User: The target is a secoisolariciresinol dehydrogenase-like protein from Pentapetalae.

Target sequence: MAATAQVLTSITRRLEGKVALITGAASGIEECTAKLFSQNGAKVVIADVQDELGLSVVEAIGPINSTYVHYDVTNEDDVKNAVDKTISI

Starting nanobody, numbered sequentially along the chain: QVQLVESGGGLVQAGGSLRLSCTASGYTDGIYVMAWYRQAPGKERELVAAITKKGRADYADSVKGRFTISRDNTKNTVSLQMDSLKPEDTAVYYCNAELFDYVTYETDTFWGQGTQVTVSS

Predicted structure:
């Protein structure tokens, strides 16, 4: 477990300077994707409807490399706001 | 709706220390991250340190080991203890807050007016 995390961290900083919008990232495989991307240098936007869980992912990744937006895929304003936030970072 | 007021800046010699403070007022429910940024003349504003409501603190590489961010959630105050100061730390330091509004579901960002820190050699 620790060795696997070290290998991922030490091998790939290939996302340095990138910003990723990750929907559904408050839980599941998308949460893991957000954590992996941040470990490789990306800033990540955590987009979900589960606000407390999403804010907890910001806590876990760290506030320098992540932020949270409320995102309901059925709400066009939420989609626009999430994209706008990602571009502004 | 949220106002941030910084204090504690000033002139200090290299190797010295300063402690910055920032207090948030207004409708402060939902502030989940508070941070310090700085901007030196002719440079882009850069993130220095940030801290979450639960106390997770992160730092820019340039200040790790010298600066400490802390937060008092009951007073909505964030502080930056700056030790072992260098001339290159000279900048205007800005308080920043990110807020999640549980009614509107929007994330808002608020900035203070800034406080000058000058480190002489």
């Amino acid at each position: 477990m620790a060795a696997t995390a070290q290998v991922l961290t030490s091998i790939t900083r290939r996302l340095e300077g990138k910003v990723a919008l990750i929907t559904g990232a408050a839980s599941g495989i998308e949460e893991c994707t957000a954590k992996l991307f941040s470990q490789n240098g990306a800033k990540v936007v955590i987009a979900d409807v589960q606000d407390e869980l999403g804010l907890s992912v910001v806590e876990a990744i760290g506030p320098i490399n992540s932020t949270y937006v409320h995102y309901d895929v059925t709400n066009e304003d939420d989609v626009k706001n999430a994209v706008d936030k990602t571009i502004s970072i | 709706q949220v106002q941030l007021v910084e204090s504690g800046g000033g002139l200090v010699q290299a190797g010295g220390s300063l402690r910055l403070s920032c207090t948030a007022s207004g409708y402060t429910d939902g502030i989940y991250v508070m941070a310090w940024y700085r901007q030196a003349p002719g440079k882009e504003r850069e993130l220095v340190a940030a801290i979450t409501k639960k106390g997770r603190a992160d730092y820019a590489d340039s200040v790790k080991g010298r600066f400490t961010i802390s937060r008092d959630n009951t007073k909505n105050t964030v502080s930056l203890q700056m030790d072992s100061l260098k001339p290159e730390d000279t900048a205007v330091y800005y308080c920043n807050a990110e807020l999640f509004d549980y009614v509107t579901y929007e994330t808002d960002t608020f900035w203070g007016q800034g406080t000058q820190v000058t480190v002489s050699s």

Expert: All structures and binding effects described here come from computer prediction, not from laboratory measurement.

User: Is this binder improved by Y102F and Y105R in CDR3?

Expert: The predictions suggest so, and this becomes the best design so far. Y102 hydrogen-bonds to the target's E52, whereas F102, lacking the hydroxyl, rests against D51, E52 and L55. R105 keeps the tyrosine's contact with the target's H70 and adds a salt bridge to D51. A positive charge plausibly suits this acidic patch, though either mutation could be responsible.

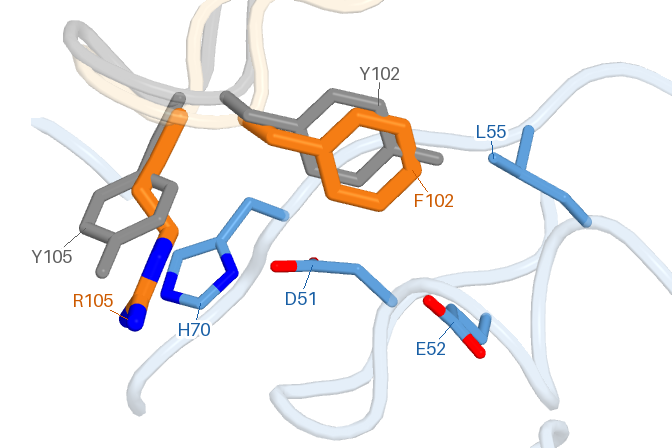
Y102F and Y105R beside target D51, E52, L55 and H70, with old side chains gray, new ones orange and target residues blue. Here and below, any dashes link polar atoms that lie close in one sampled model; some don't hold up in repeat predictions, and the text doesn't count them.

User: Does R56L in CDR2 weaken binding?

Expert: Yes, it is predicted to. R56 hydrogen-bonds to the target's backbone at E59, A60 and I61, where a helix ends, and lies against G62. Leucine only contacts P63. Helix ends expose backbone carbonyls, which probably favor a hydrogen-bond donor here.

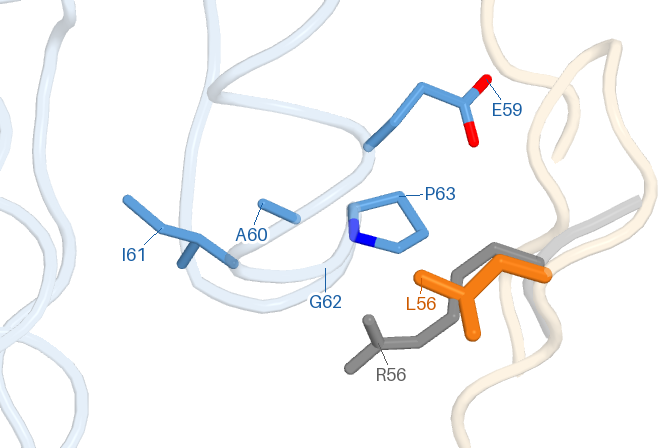
R56L with target residues E59 through P63.

User: Do R56P and R105K disrupt the binder's association with the target?

Expert: Yes, the modelled association suffers. K105 preserves both the salt bridge to the target's D51 and the contact with H70. P56, however, gives up the arginine's backbone hydrogen bonds and just grazes target E59, making it the likelier cause.

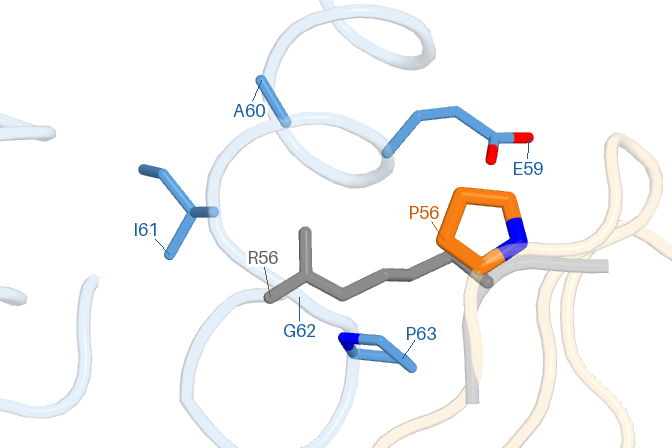
R56P with target residues E59 through P63.

User: Are Y59T in CDR2 and E106R in CDR3 likely to make the binder stickier toward the target?

Expert: Yes, it is predicted to be stickier, and both mutations join the best design so far. Binder position 59 only brushes the target's I64, before and after. E106 has no consistent contact, while R106 lightly touches target N81. The charge reversal might suit the acidic D77 and D78 on that helix, but such faint contacts explain little.

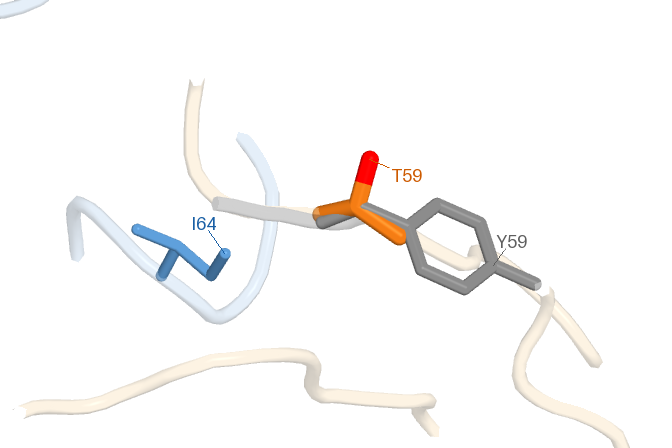
Y59T beside target I64.

User: Is the binder improved by G55K and R56H in CDR2?

Expert: Apparently not; predicted binding hardly changes, and neither is kept. Binder position 55 stays at the fringe of target E59. H56 hydrogen-bonds to the E59 backbone and lies against G62 and P63, while the binder's K54 gains a backbone hydrogen bond to E59. Histidine may partly fill the arginine's role as a donor.

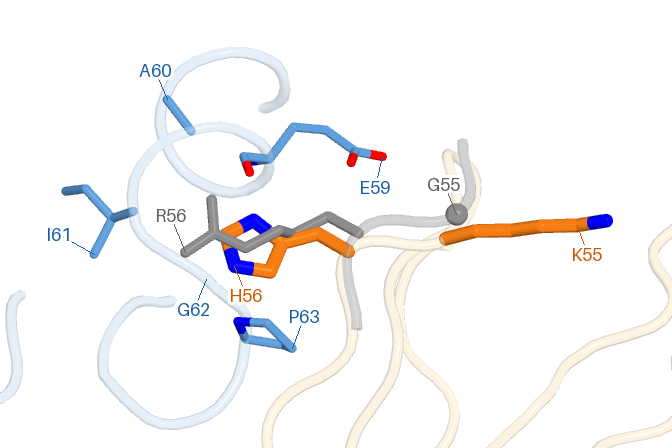
R56H and G55K with target residues E59 through P63.

User: Does D58L in CDR2 weaken binding?

Expert: No, it strengthens predicted binding and enters the best design so far. Both side chains sit against the target's P63 and I64, a nonpolar surface that presumably suits leucine better than a charged aspartate. The binder's Y32, A50 and T52 also gain contacts with target V58, I64 and G62, respectively. The improvement comes even though binder R56 loses its hydrogen bond to E59, and binder E98 its hydrogen bond to T67 and salt bridge to K85.

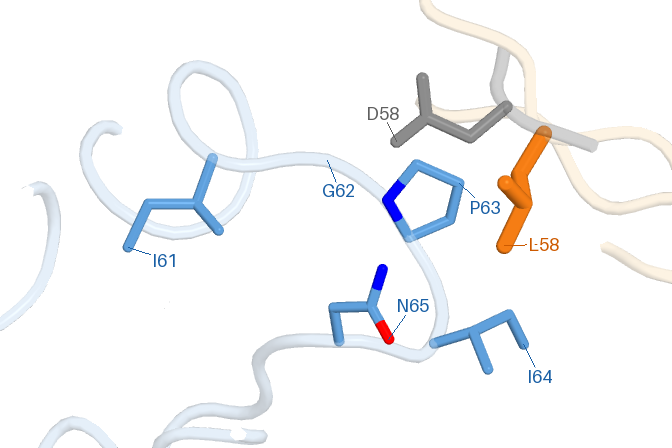
D58L with target residues I61 through N65.

User: Do E98F and R105N in CDR3 disrupt association?

Expert: Yes, severely, according to the prediction. In the best design so far, E98 skims the target's S66 and T67, and R105 now just rests on H70. The variant cannot be placed reliably on the target, so its contacts are unknown and the blame cannot be divided.

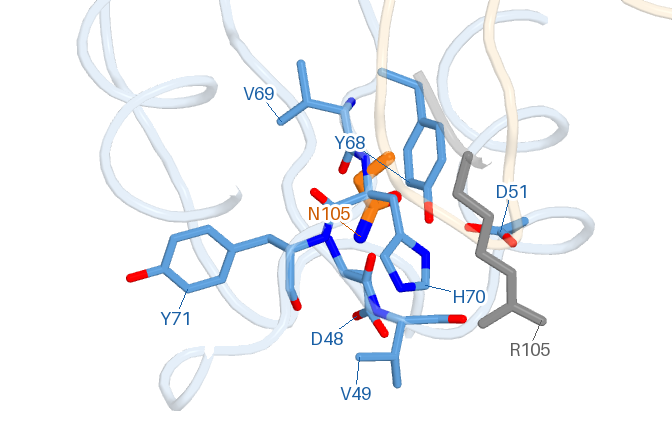
R105N, overlaid on the earlier design's pose, with target D48, V49, D51 and Y68 through Y71.

User: Is E98L alone likely to make the binder stickier?

Expert: No, it is expected to be far less sticky, again with no dependable binding arrangement. The glutamate's light contact with target S66 and T67 does not explain so large a loss. Both hydrophobic replacements fare badly, so perhaps a polar group is needed beside this strand, or to hold CDR3 in shape.

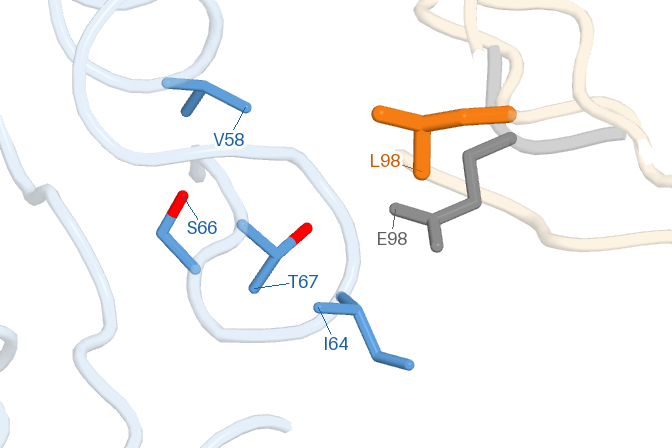
E98L with target V58, I64, S66 and T67.

User: Is the binder improved by L58E together with T107L in CDR3?

Expert: It appears not; predicted binding worsens. E58 contacts the target's G62, P63 and I64 and hydrogen-bonds to the I64 backbone, but returns a charge to that nonpolar patch. L107 trades the threonine's hydrogen bond to the target's Y68 backbone for contact with K85. Other contacts shift both ways, and either mutation could account for the decline.

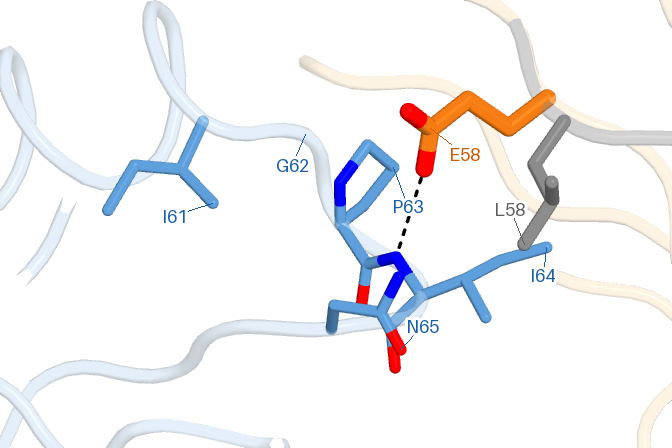
L58E with target residues I61 through N65.

User: Does K54N in CDR2 weaken binding?

Expert: No, predicted binding looks unaffected, and K54 stays. Both residues lean on the target's E59 and hydrogen-bond to it through their own backbone, which suggests the lysine's charge adds little.

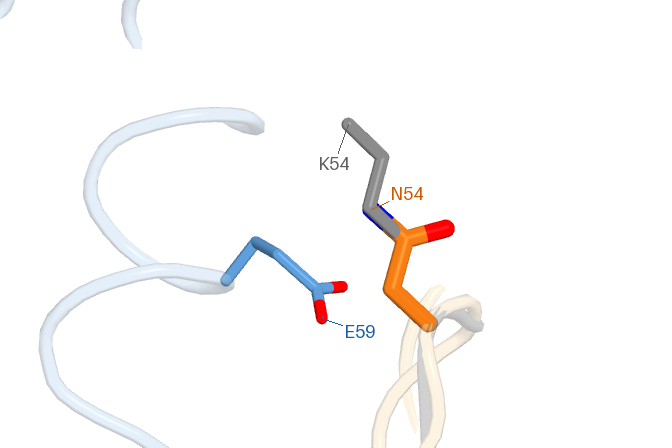
K54N beside target E59.

User: Do T52I in CDR2 and F100W in CDR3 disrupt association?

Expert: Yes, the computed association deteriorates sharply, leaving no trustworthy pose. T52 hydrogen-bonds to the target's E59 and touches G62 and P63, while F100 nestles among target D51, L55, Y68 and H70. Isoleucine lacks the hydroxyl and tryptophan may be too large, but their effects cannot be separated.

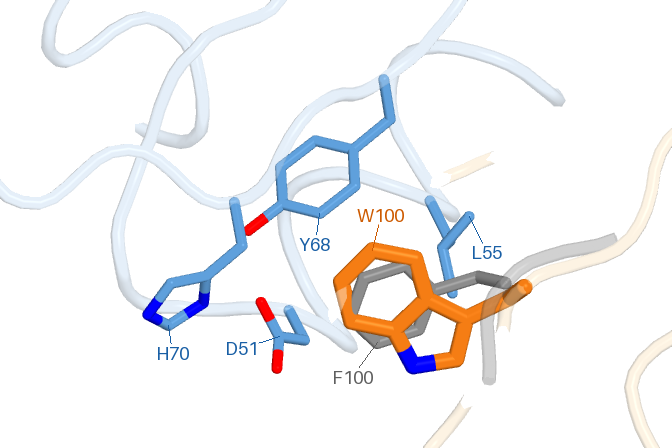
F100W with target D51, L55, Y68 and H70.

User: Is L58F likely to make the binder stickier?

Expert: No, the prediction is less sticky. Leucine covers the target's P63 and I64, whereas phenylalanine contacts only I64, and the binder's A50 loses touch with I64. Being hydrophobic seems insufficient here; the rigid ring probably fits less well.

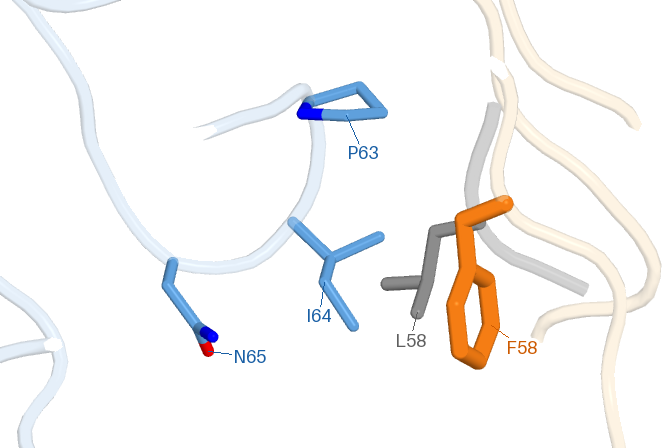
L58F with target P63, I64 and N65.

User: Is the binder improved by A50I in CDR2?

Expert: It appears not; predicted binding becomes much worse. Isoleucine touches the target's P63 and I64 as alanine does, but binder T52 loses contact with G62, K54 its hydrogen bond to E59, and R56 its contact with A60. Although binder E98 regains its bond to T67, the extra bulk seems to push CDR2 out of position.

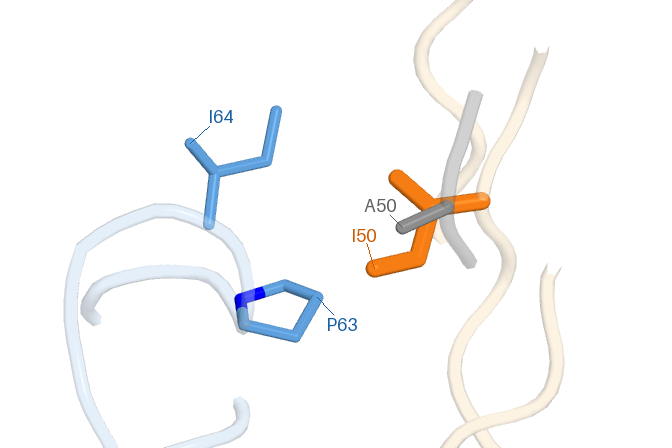
A50I beside target P63 and I64.

User: Do R105L and T107V weaken binding?

Expert: Yes, predicted binding falls steeply, and no convincing pose emerges. R105 lies against the target's H70, and T107 hydrogen-bonds to the Y68 backbone. Valine is shaped like threonine but has no hydroxyl to make that bond. This may matter, though the lost charge at 105 could too.

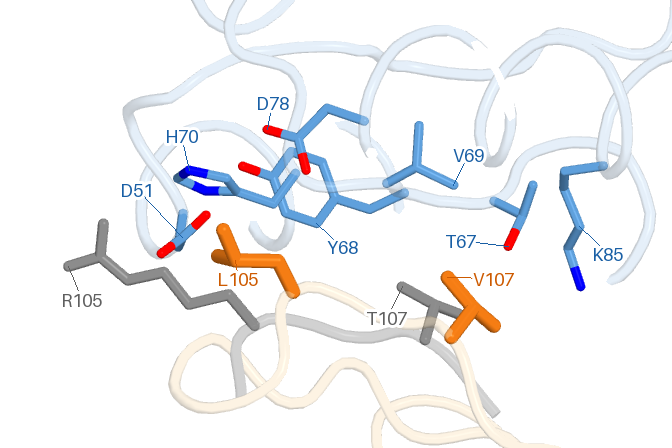
R105L and T107V, overlaid on the earlier design's pose, with target D51, T67 through H70, D78 and K85.

User: Do T52N and K53R in CDR2 disrupt association?

Expert: Yes, the modelled association is weaker. N52 hydrogen-bonds to the target's E59 backbone but lacks the threonine's close fit against E59, G62 and P63. R53 forms a salt bridge to E59 in place of the lysine's backbone hydrogen bond, and binder K54 loses its backbone bond as well. The new charge pair apparently cannot make up for a looser loop.

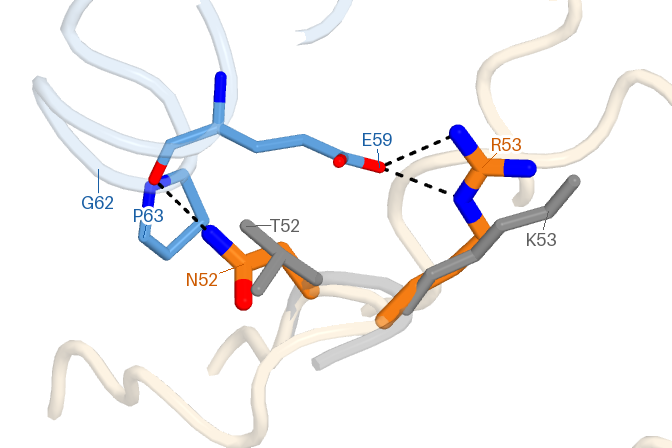
T52N and K53R with target E59, G62 and P63.

User: Is R56P on its own likely to make the binder stickier?

Expert: No, it is predicted to be less sticky. R56 now hydrogen-bonds to the target's A60 and I61 backbone and lies along A60 through G62. Proline cannot donate hydrogen bonds and only brushes E59 and P63. This supports the idea that it also hurt when paired with R105K.

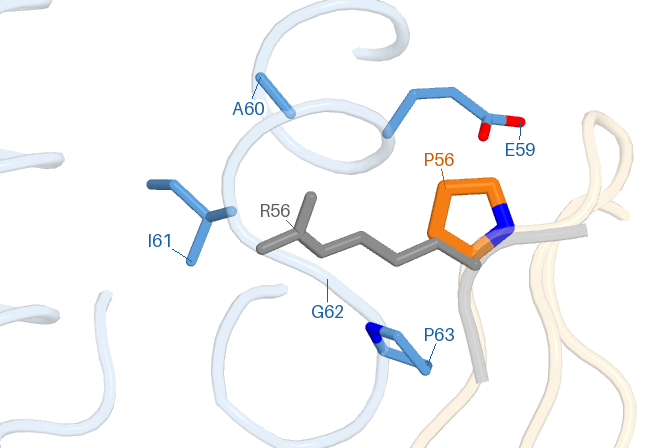
R56P with target residues E59 through P63.

User: Is the binder improved by A50G and R56Q?

Expert: Seemingly not; predicted binding stays about level, so neither is carried forward. G50 retains only a trace of the alanine's contact with target P63 and I64. Q56 keeps the hydrogen bonds to the target's A60 and I61 backbone. Like the histidine variant, this suggests that donating hydrogen bonds matters more here than charge, though both come with a second mutation.

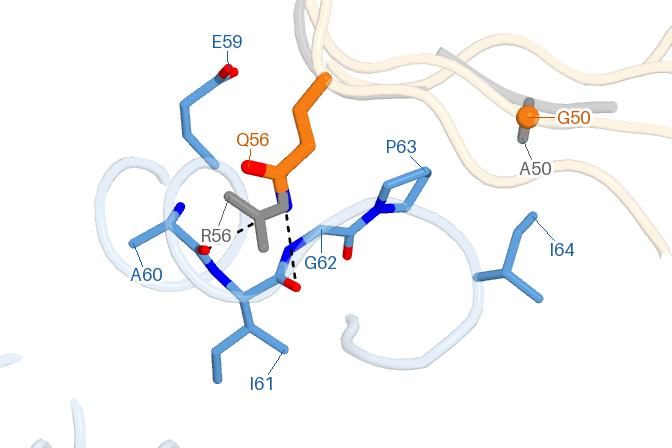
R56Q and A50G with target residues E59 through I64.

User: Do G55Y and R105M weaken binding?

Expert: Yes, they are predicted to. Y55 remains as marginal to target E59 as the glycine, and M105 keeps the contact with H70, but binder R56 no longer rests on target A60 and G62. Tyrosine may disturb the CDR2 turn, or the charge at 105 may be missed near target D51.

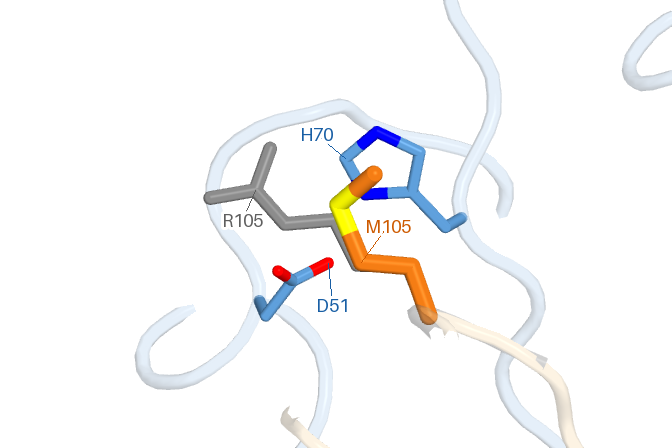
R105M beside target D51 and H70.

User: Do Y32D in CDR1 and L58F disrupt association?

Expert: Yes, the predicted loss is large. Y32 lies against the target's L55 and V58 and hydrogen-bonds to T67, whereas the short, charged aspartate scarcely reaches L55. F58 touches target G62, P63 and I64, but neighboring CDR2 residues lose contacts. Since L58F alone costs less, losing the tyrosine probably adds to the damage.

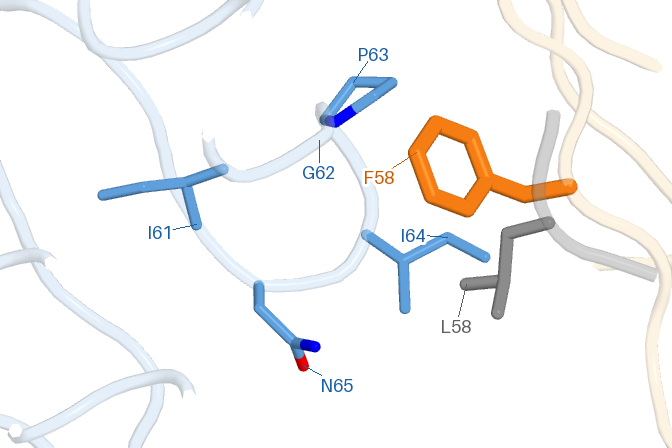
L58F with target residues I61 through N65.

User: Which design is best overall, and what does this target want from a binder?

Expert: The best carries D58L, Y59T, Y102F, Y105R and E106R. It is predicted to bind far better than the starting design, with a confidently modelled interface.

Final sequence: QVQLVESGGGLVQAGGSLRLSCTASGYTDGIYVMAWYRQAPGKERELVAAITKKGRALTADSVKGRFTISRDNTKNTVSLQMDSLKPEDTAVYYCNAELFDFVTRRTDTFWGQGTQVTVSS

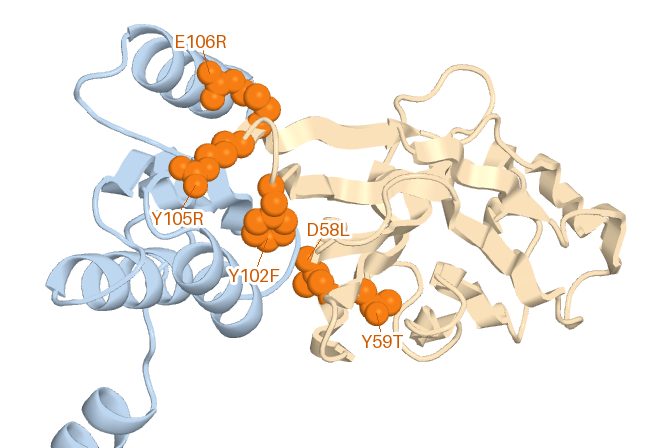
The whole final complex, with the target pale blue, the binder pale orange and the side chains that differ from the start as orange spheres.

The predictions favor a close fit around the target's P63 and I64, which binder V33, L47, A50 and L58 cover. Position 50 does best small, and at 58 leucine beats both aspartate and phenylalanine. At the adjoining helix end, they favor T52 and the backbone of binder residues 53 and 54 holding target E59, with a donor such as arginine at 56 reaching the target's backbone.

Along the target's helix and strand, the favored design sets aromatic Y32, F100 and F102 against L55. Y32 and T107 hydrogen-bond to target T67 and Y68, and F100 also meets Y68 and H70. Its R105 rests on H70 near the acidic D51, and R106 ends up in a salt bridge with target D78, although neither arginine is tested alone.

The clearest things to avoid, by these predictions, are bulk at binder position 50, leucine or proline at 56, and a hydrophobic replacement for E98. Variants replacing Y32, T52, F100 or T107 also fare worse, always alongside another mutation, so those residues are safest left in place.